Substitutions in a minibinder against a fungal dehydrogenase

The binder covers a surface built around a target strand, with helices on either side offering hydrophobic patches and several acidic side chains. The target is the 3-hydroxy acid dehydrogenase / malonic semialdehyde reductase from Pleosporales, and the binder has 67 residues. All structures and effects on binding are computed, and none has been tested experimentally.

Target sequence: MFEEQGLPDEFRDVDILVNNAGFMSGVEQAPNIPVQVIQDVWATNVTGVVNMTQAVLESFKRRPDGGKGDIVMLGSIVGREASVGGSIYCASKAAVRAFTDALRQELIGTRIRIVTVDPGQVLTESNDIRYRFDKEKADRVYAGCNPLTPDDIAEVIVFSASRRENVVVADVLMFPNHQASAIHVHRSG

Starting binder: MKNKLKIIIATSEELLEKSKKLRKALIKAFKKDDSPRFKRDLEIDIIDIVPAGLKVLEVEEVNIDEN

In silico complex, binder last:
């Protein structure tokens, strides 16, 4: 039973959950998306997020006034605006966004804060995995761009956690300055 | 006033390096934070967990101070 899959005893005093599992593999398009890619992306990006969130909520909801704690959902612009070559990944991010929005409503009246952070382009190893470590293709994603960094993301997370308890920074969309949407990117050189 | 935080980062084995970078960035960002909501010598425990089987990958305990 999922209720019995809570955190190990030593982790029950959690204050903040950061859901950072975001797995992207391959660029195959329908109808050629491998079943294993579909299963792996969904298991990590959706099921894992939901399971971890439920386990942490069991701990949070034991606290006074309906529960207390912070959950940060690290999403992506592609959960808002889908793009070519990533349909399963986009679907997974949209699913988590919908789950998150419903959860925020379900937790109204508690002291639990639900924070969505959806960045645009971020400099990470995720593209190496996406392109099966084809460095030329992975590097092409960032050509002429200055993407966001983990520091930029972390500063938003800490800002959100540092607000007085009654303030929820509910939904953050953040871009590097060369990006205006999922598909509008200015590349220099 | 909170003087200890426990943070879980949900990650995966394939993304462990991404998770380590985020962990380092969070510690750095907490050091820069001047909000009165956290004490100056804040203690932070950050735990990287893979959701499947709740496997702990990394644990880091840090005491945030001005020095």
């Amino acid at each position: 039973m999922f209720e019995e899959q809570g955190l190990p005893d030593e982790f029950r005093d959690v204050d903040i959950l950061v859901n950072n599992a975001g797995f992207m593999s391959g660029v195959e398009q329908a109808p050629n998306i491998p079943v294993q890619v579909i299963q792996d992306v969904w298991a990590t990006n959706v099921t894992g997020v939901v399971n971890m969130t439920q386990a942490v909520l069991e701990s949070f909801k034991r606290r006074p006034d309906g529960g207390k704690g912070d959950i940060v959902m690290l999403g992506s612009i592609v959960g808002r605006e889908a793009s070519v070559g990533g349909s399963i990944y986009c679907a997974s991010k949209a699913a988590v966004r919908a789950f998150t929005d419903a959860l925020r409503q379900e937790l109204i009246g508690t002291r639990i804060r639900i924070v969505t952070v959806d960045p645009g382009q971020v400099l990470t190893e995720s593209n190496d995995i996406r392109y099966r470590f084809d460095k030329e293709k992975a590097d092409r994603v960032y050509a002429g761009c200055n993407p966001l960094t983990p520091d930029d993301i972390a500063e938003v997370i800490v800002f959100s956690a540092s607000r007085r308890e009654n303030v929820v920074v509910a939904d953050v969309l953040m871009f590097p300055n060369h990006q205006a949407s999922a598909i509008h990117v200015h590349r220099s050189g | 006033m909170k003087n200890k935080l426990k943070i879980i980062i949900a990650t995966s084995e394939e993304l462990l390096e991404k998770s380590k970078k985020l962990r380092k960035a969070l510690i750095k960002a907490f050091k820069k934070d001047d909000s009165p909501r956290f004490k100056r010598d804040l203690e932070i425990d950050i735990i990287d967990i893979v959701p499947a089987g709740l496997k702990v990958l990394e644990v880091e305990e840090v005491n945030i101070d001005e020095n």

The binder's first strand pairs with the target backbone from D15 to A21, through binder residues K6, I8 and A10. Its helix lies against target P150, A154, I157 and V158, with lysines reaching target E125, D151 and E155, and the following loop meets target S162. Each mutant is made from the current lead, initially the starting binder, and compared with it. Substitutions are always in the binder.

1. K21R + A29S leaves predicted binding unchanged. Arginine keeps the lysine's salt bridge to target E125 and its contact with P150, while serine sits against target A154, E155 and V158 just as alanine does. Both helix positions keep their character, one positive and one small, and the starting binder remains the lead.

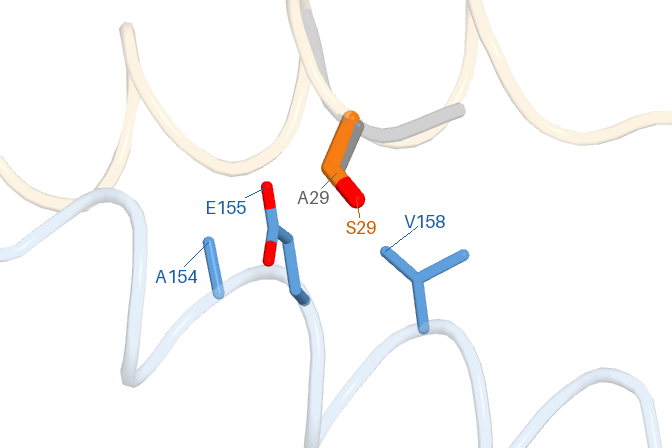
A29S beside target A154, E155 and V158, with the old side chain gray, the new one orange and target residues blue. These views use one predicted model apiece and draw its polar contacts as dashes; the text goes by what most predictions agree on, which may be fewer bonds.

2. With I9Q + K21H, predicted binding is greatly reduced. Glutamine in the first strand loses the contact with target N20, and histidine, shorter than lysine and mostly neutral, keeps target P150 but loses the E125 salt bridge. The binder shifts, and its K6 no longer pairs backbone to backbone with target D15. Either substitution could be responsible, and neither is kept.

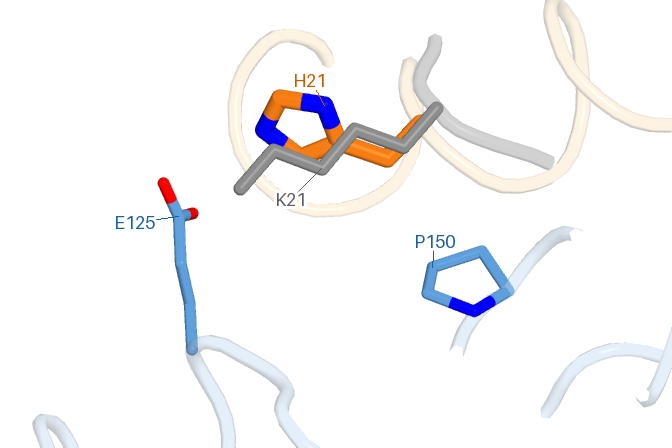
K21H with target E125 and P150.

3. K2N + P51A makes no appreciable difference to predicted binding. Position 2 has no stable target contact with either side chain. At loop position 51, alanine still meets target G48 but no longer reaches M52, which suggests that the proline's extra contact contributes little.

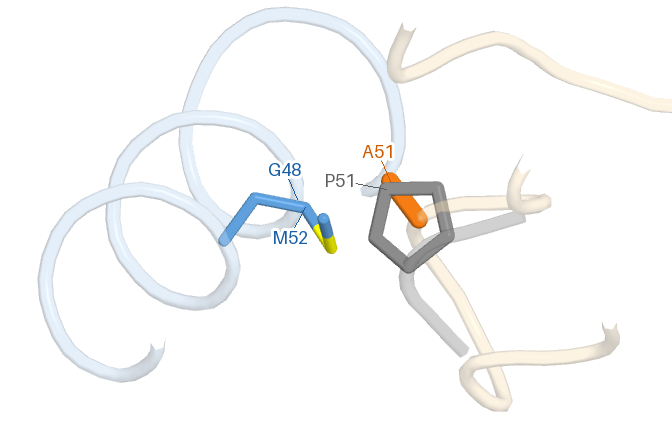
P51A with target G48 and M52.

4. Predicted binding is unchanged by I8H. The backbone hydrogen bonds to target I16 and V18 persist, and the side chain stays on V14 while trading L17 for F11 and M52. The intact strand pairing and alternative packing may be why a more polar ring is tolerated here.

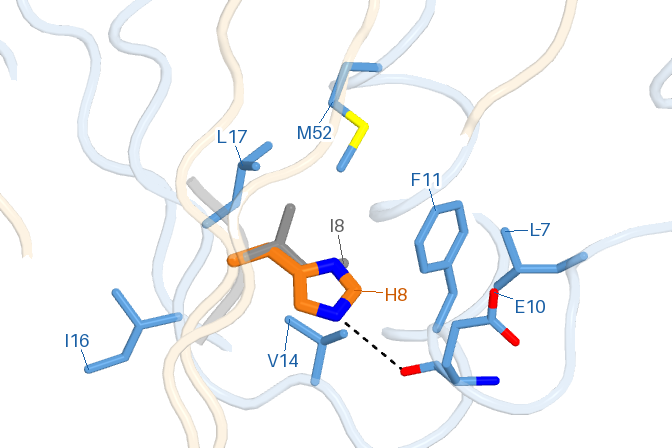
I8H among target F11, V14, L17 and M52.

5. K6M + I9V also leaves predicted binding where it is. Methionine gives up the lysine's hydrogen bond to the target E10 backbone, adds contact with F11 and preserves the strand pairing. The smaller valine only grazes target V18 and N20, so close packing at position 9 appears dispensable in this combination.

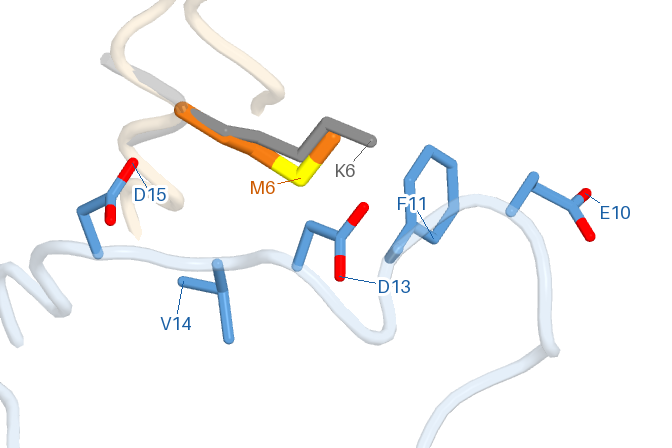
K6M with target E10, F11, D13, V14 and D15.

6. For L22I, predicted binding is essentially unchanged. Leucine in the binder helix rests on target N20 and A154, whereas isoleucine, branched closer to the backbone, only brushes N20 and P150. The contacts do not explain why this looser fit carries no evident cost.

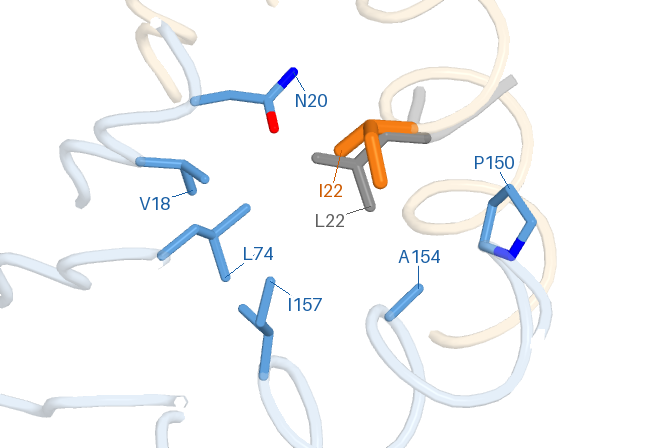
L22I near target N20, P150 and A154.

7. F30I improves predicted binding and becomes the current lead. Both side chains contact target V158 from the binder helix, so the visible differences lie elsewhere: binder R37 and F38 now reach target I16, and R37 forms a salt bridge with target D70. Binder A10 and E14 lose their contacts with target M52 and F23, respectively. Removing the bulky ring plausibly lets the loop after the helix settle closer to the target.

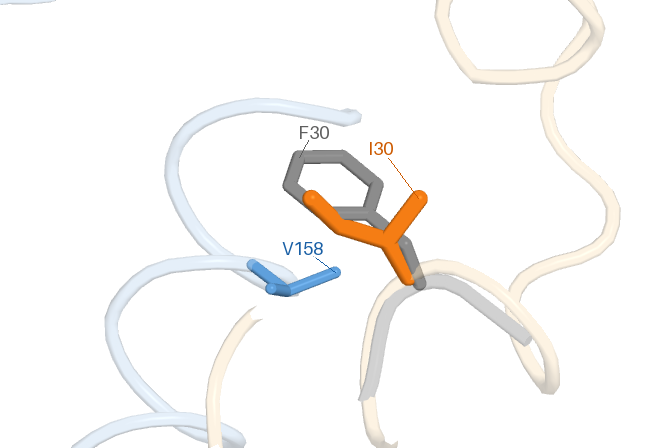
F30I against target V158.

8. On this new lead, K6R + D33M + I47A leaves predicted binding unchanged. Arginine preserves the lysine's hydrogen bonds along the strand. Methionine stays on target V158 and exchanges the aspartate's hydrogen bond to S162 for contact with F159, while binder S35 takes over bonding to S162. Alanine at 47 loses target F11. Gains and losses may cancel, and none of the three is carried forward.

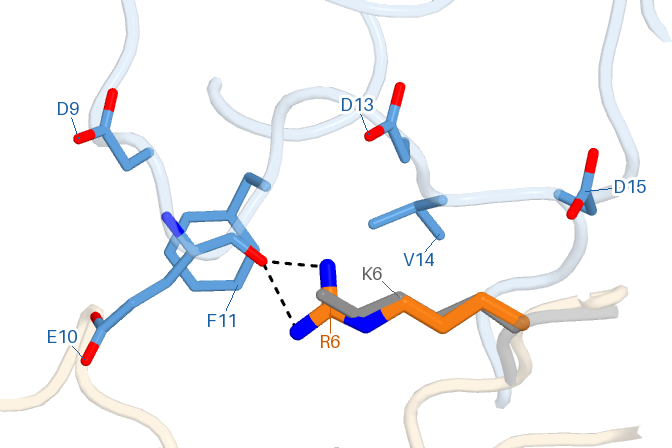
K6R with target E10, D13, V14 and D15.

9. Predicted binding is reduced by D33E. The longer side chain still touches target V158 and gains a salt bridge with R163, but loses the hydrogen bond to S162. Mutant 8 tolerates that loss, though with binder S35 stepping in. Glutamate may simply fit this loop less well, and the new charge pair is not enough to compensate.

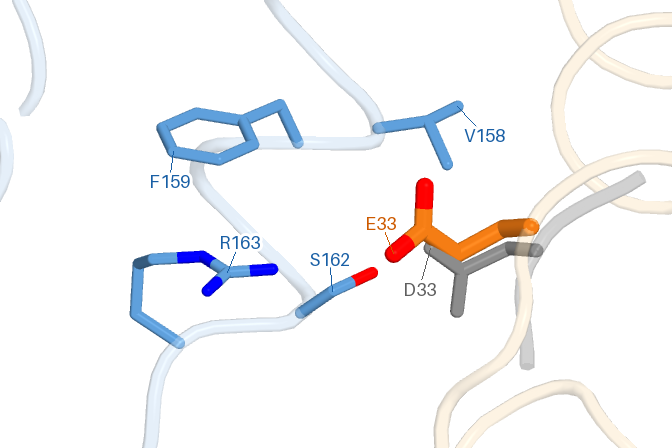
D33E with target V158, F159, S162 and R163.

10. D33T + F38L has no clear effect on predicted binding. Threonine lacks the hydrogen bond to target S162 and makes only glancing contact there and at V158. Leucine holds the phenylalanine's patch of target V158, A161 and S162 but falls short of I16. A new salt bridge between binder R40 and target D15 may offset these losses.

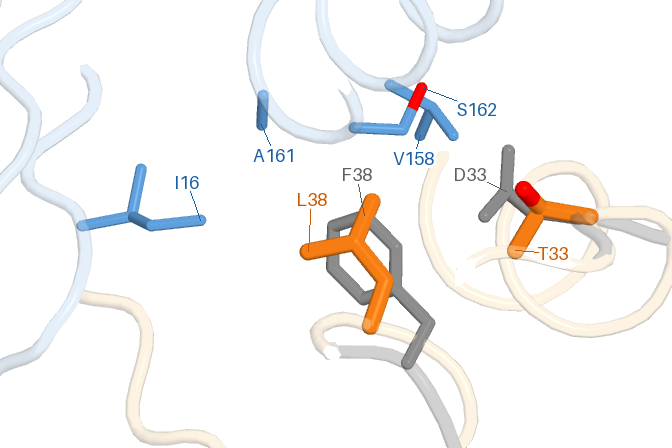
F38L and D33T with target I16, V158, A161 and S162.

11. With L15E + F38L, predicted binding is again unchanged. Glutamate at loop position 15 loses the leucine's contact with target I129, but stays against A21, G22 and F23 and hydrogen bonds to the backbone of the last two, as a carboxylate can with exposed amides. Binder L38 again misses target I16. Polar contacts replace hydrophobic ones without an apparent net gain.

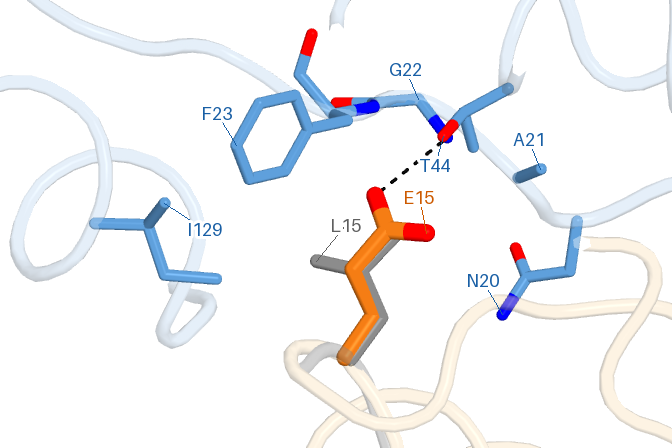
L15E with target A21, G22, F23 and I129.

12. I30W + I47M + V56N reduces predicted binding. Tryptophan spreads from target V158 onto I16 and A161, while binder F38 loses I16. Methionine keeps target F11 and adds E10, and asparagine drops the valine's contact with E10. A large ring at 30 crowding the neighboring loop would agree with mutant 7, but the other two substitutions could equally be responsible.

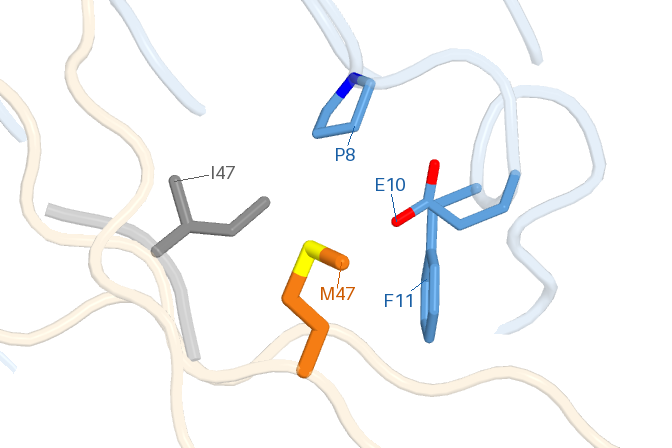
I47M near target P8, E10 and F11, with the old binder laid onto the new pose.

13. I49L leaves predicted binding level with the current lead, which still carries only F30I. Leucine keeps the hydrophobic patch of target G48, V49 and M52 and gives up A21. Either aliphatic shape seems to serve at this loop position.

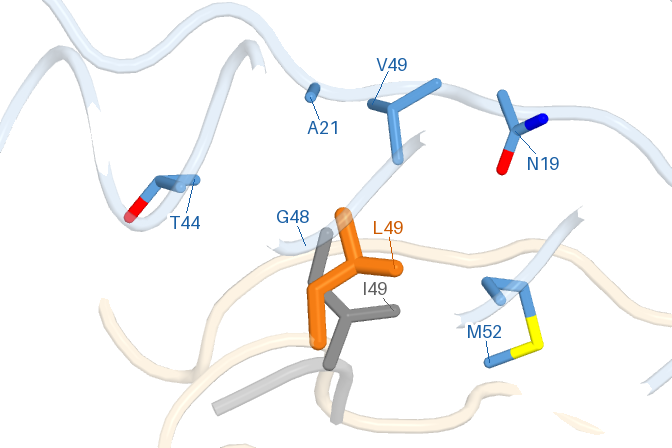
I49L with target A21, G48, V49 and M52.

14. Predicted binding is improved by L15E + F38L + V50G, and all three enter the current lead. Binder E15 again bonds to the backbone of target G22 and F23, and binder L38 covers target V158, A161 and S162. Only V50G separates this from mutant 11, so glycine appears to tip the balance in this background. It just skims target T44, where valine has no stable contact at all. That hardly explains the gain, though glycine's backbone freedom may help its loop sit comfortably.

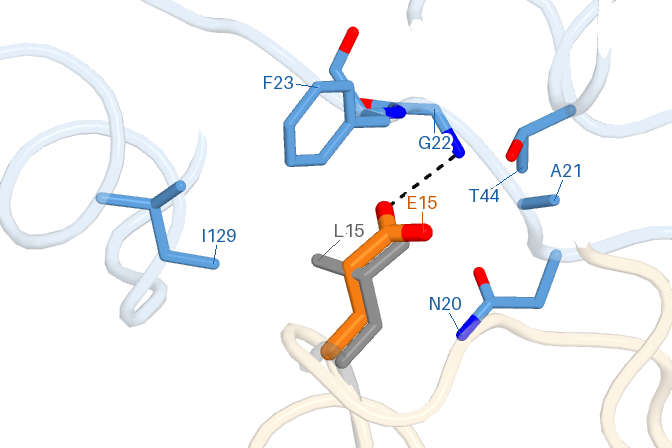
L15E beside target A21, G22, F23, T44 and I129.

15. D33T + D45I improves predicted binding further, and both are carried forward. Threonine again gives up the hydrogen bond to target S162, which binder S35 now lies against. In the second strand, isoleucine rests on target E10, which aspartate scarcely reaches, and binder K6 gains hydrogen bonds to the backbone of target D9 and R12. Removing a negative charge beside this acidic stretch is a plausible reason, especially as D33T brings no gain in mutant 10, but neither substitution is tested alone.

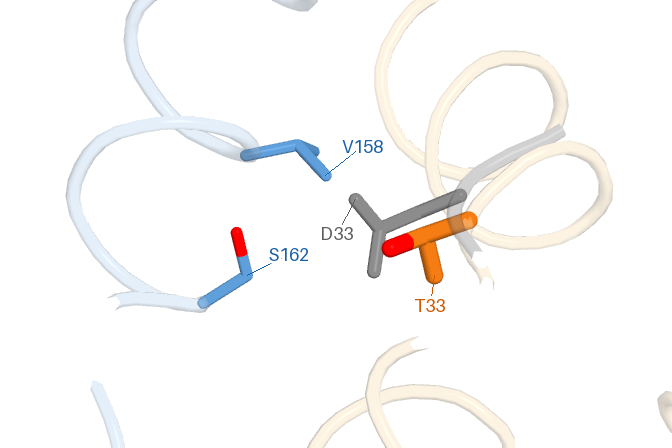
D33T with target V158 and S162.

16. R37E leaves predicted binding unchanged and is not kept. Arginine forms a salt bridge with target D70 and a hydrogen bond to the A161 backbone, but also sits near the positive target R113. Glutamate makes no lasting target contact, so attraction and repulsion may disappear together.

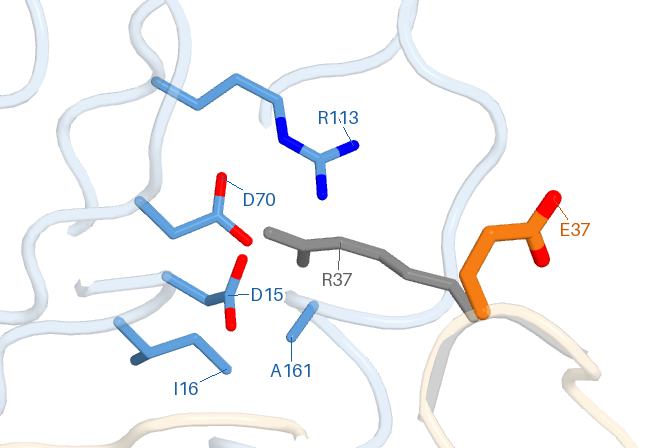
R37E with target D70, R113 and A161.

The best design overall is mutant 15, carrying L15E + F30I + D33T + F38L + D45I + V50G. Its predicted binding is greatly improved over the start, and its interface is modeled with confidence.

Final binder: MKNKLKIIIATSEEELEKSKKLRKALIKAIKKTDSPRLKRDLEIIIIDIGPAGLKVLEVEEVNIDEN

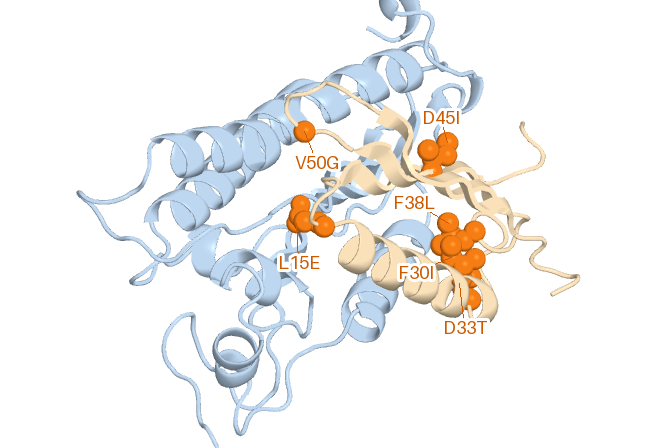
The final complex, with the target pale blue, the binder pale orange and side chains that differ from the start as orange spheres.

The predictions favor a binder whose positions 6, 8 and 10 pair with the target strand, with some freedom in the side chains at 6 and 8. The helix presents aliphatic residues at 22 and 26, small ones at 25 and 29, and positive charges at 21 and 28 for target E125 and D151. Isoleucine is preferred to phenylalanine at 30, and hydrophobic residues at 38 and 49 cover the patches around target V158 and M52. Glycine at 50 is favored alongside glutamate at 15 and leucine at 38, as is isoleucine at 45 alongside threonine at 33. The changes predicted to be worth avoiding are glutamate at 33, the combination I30W + I47M + V56N and, above all, I9Q + K21H, which disturbs both the salt bridge to target E125 and the strand pairing.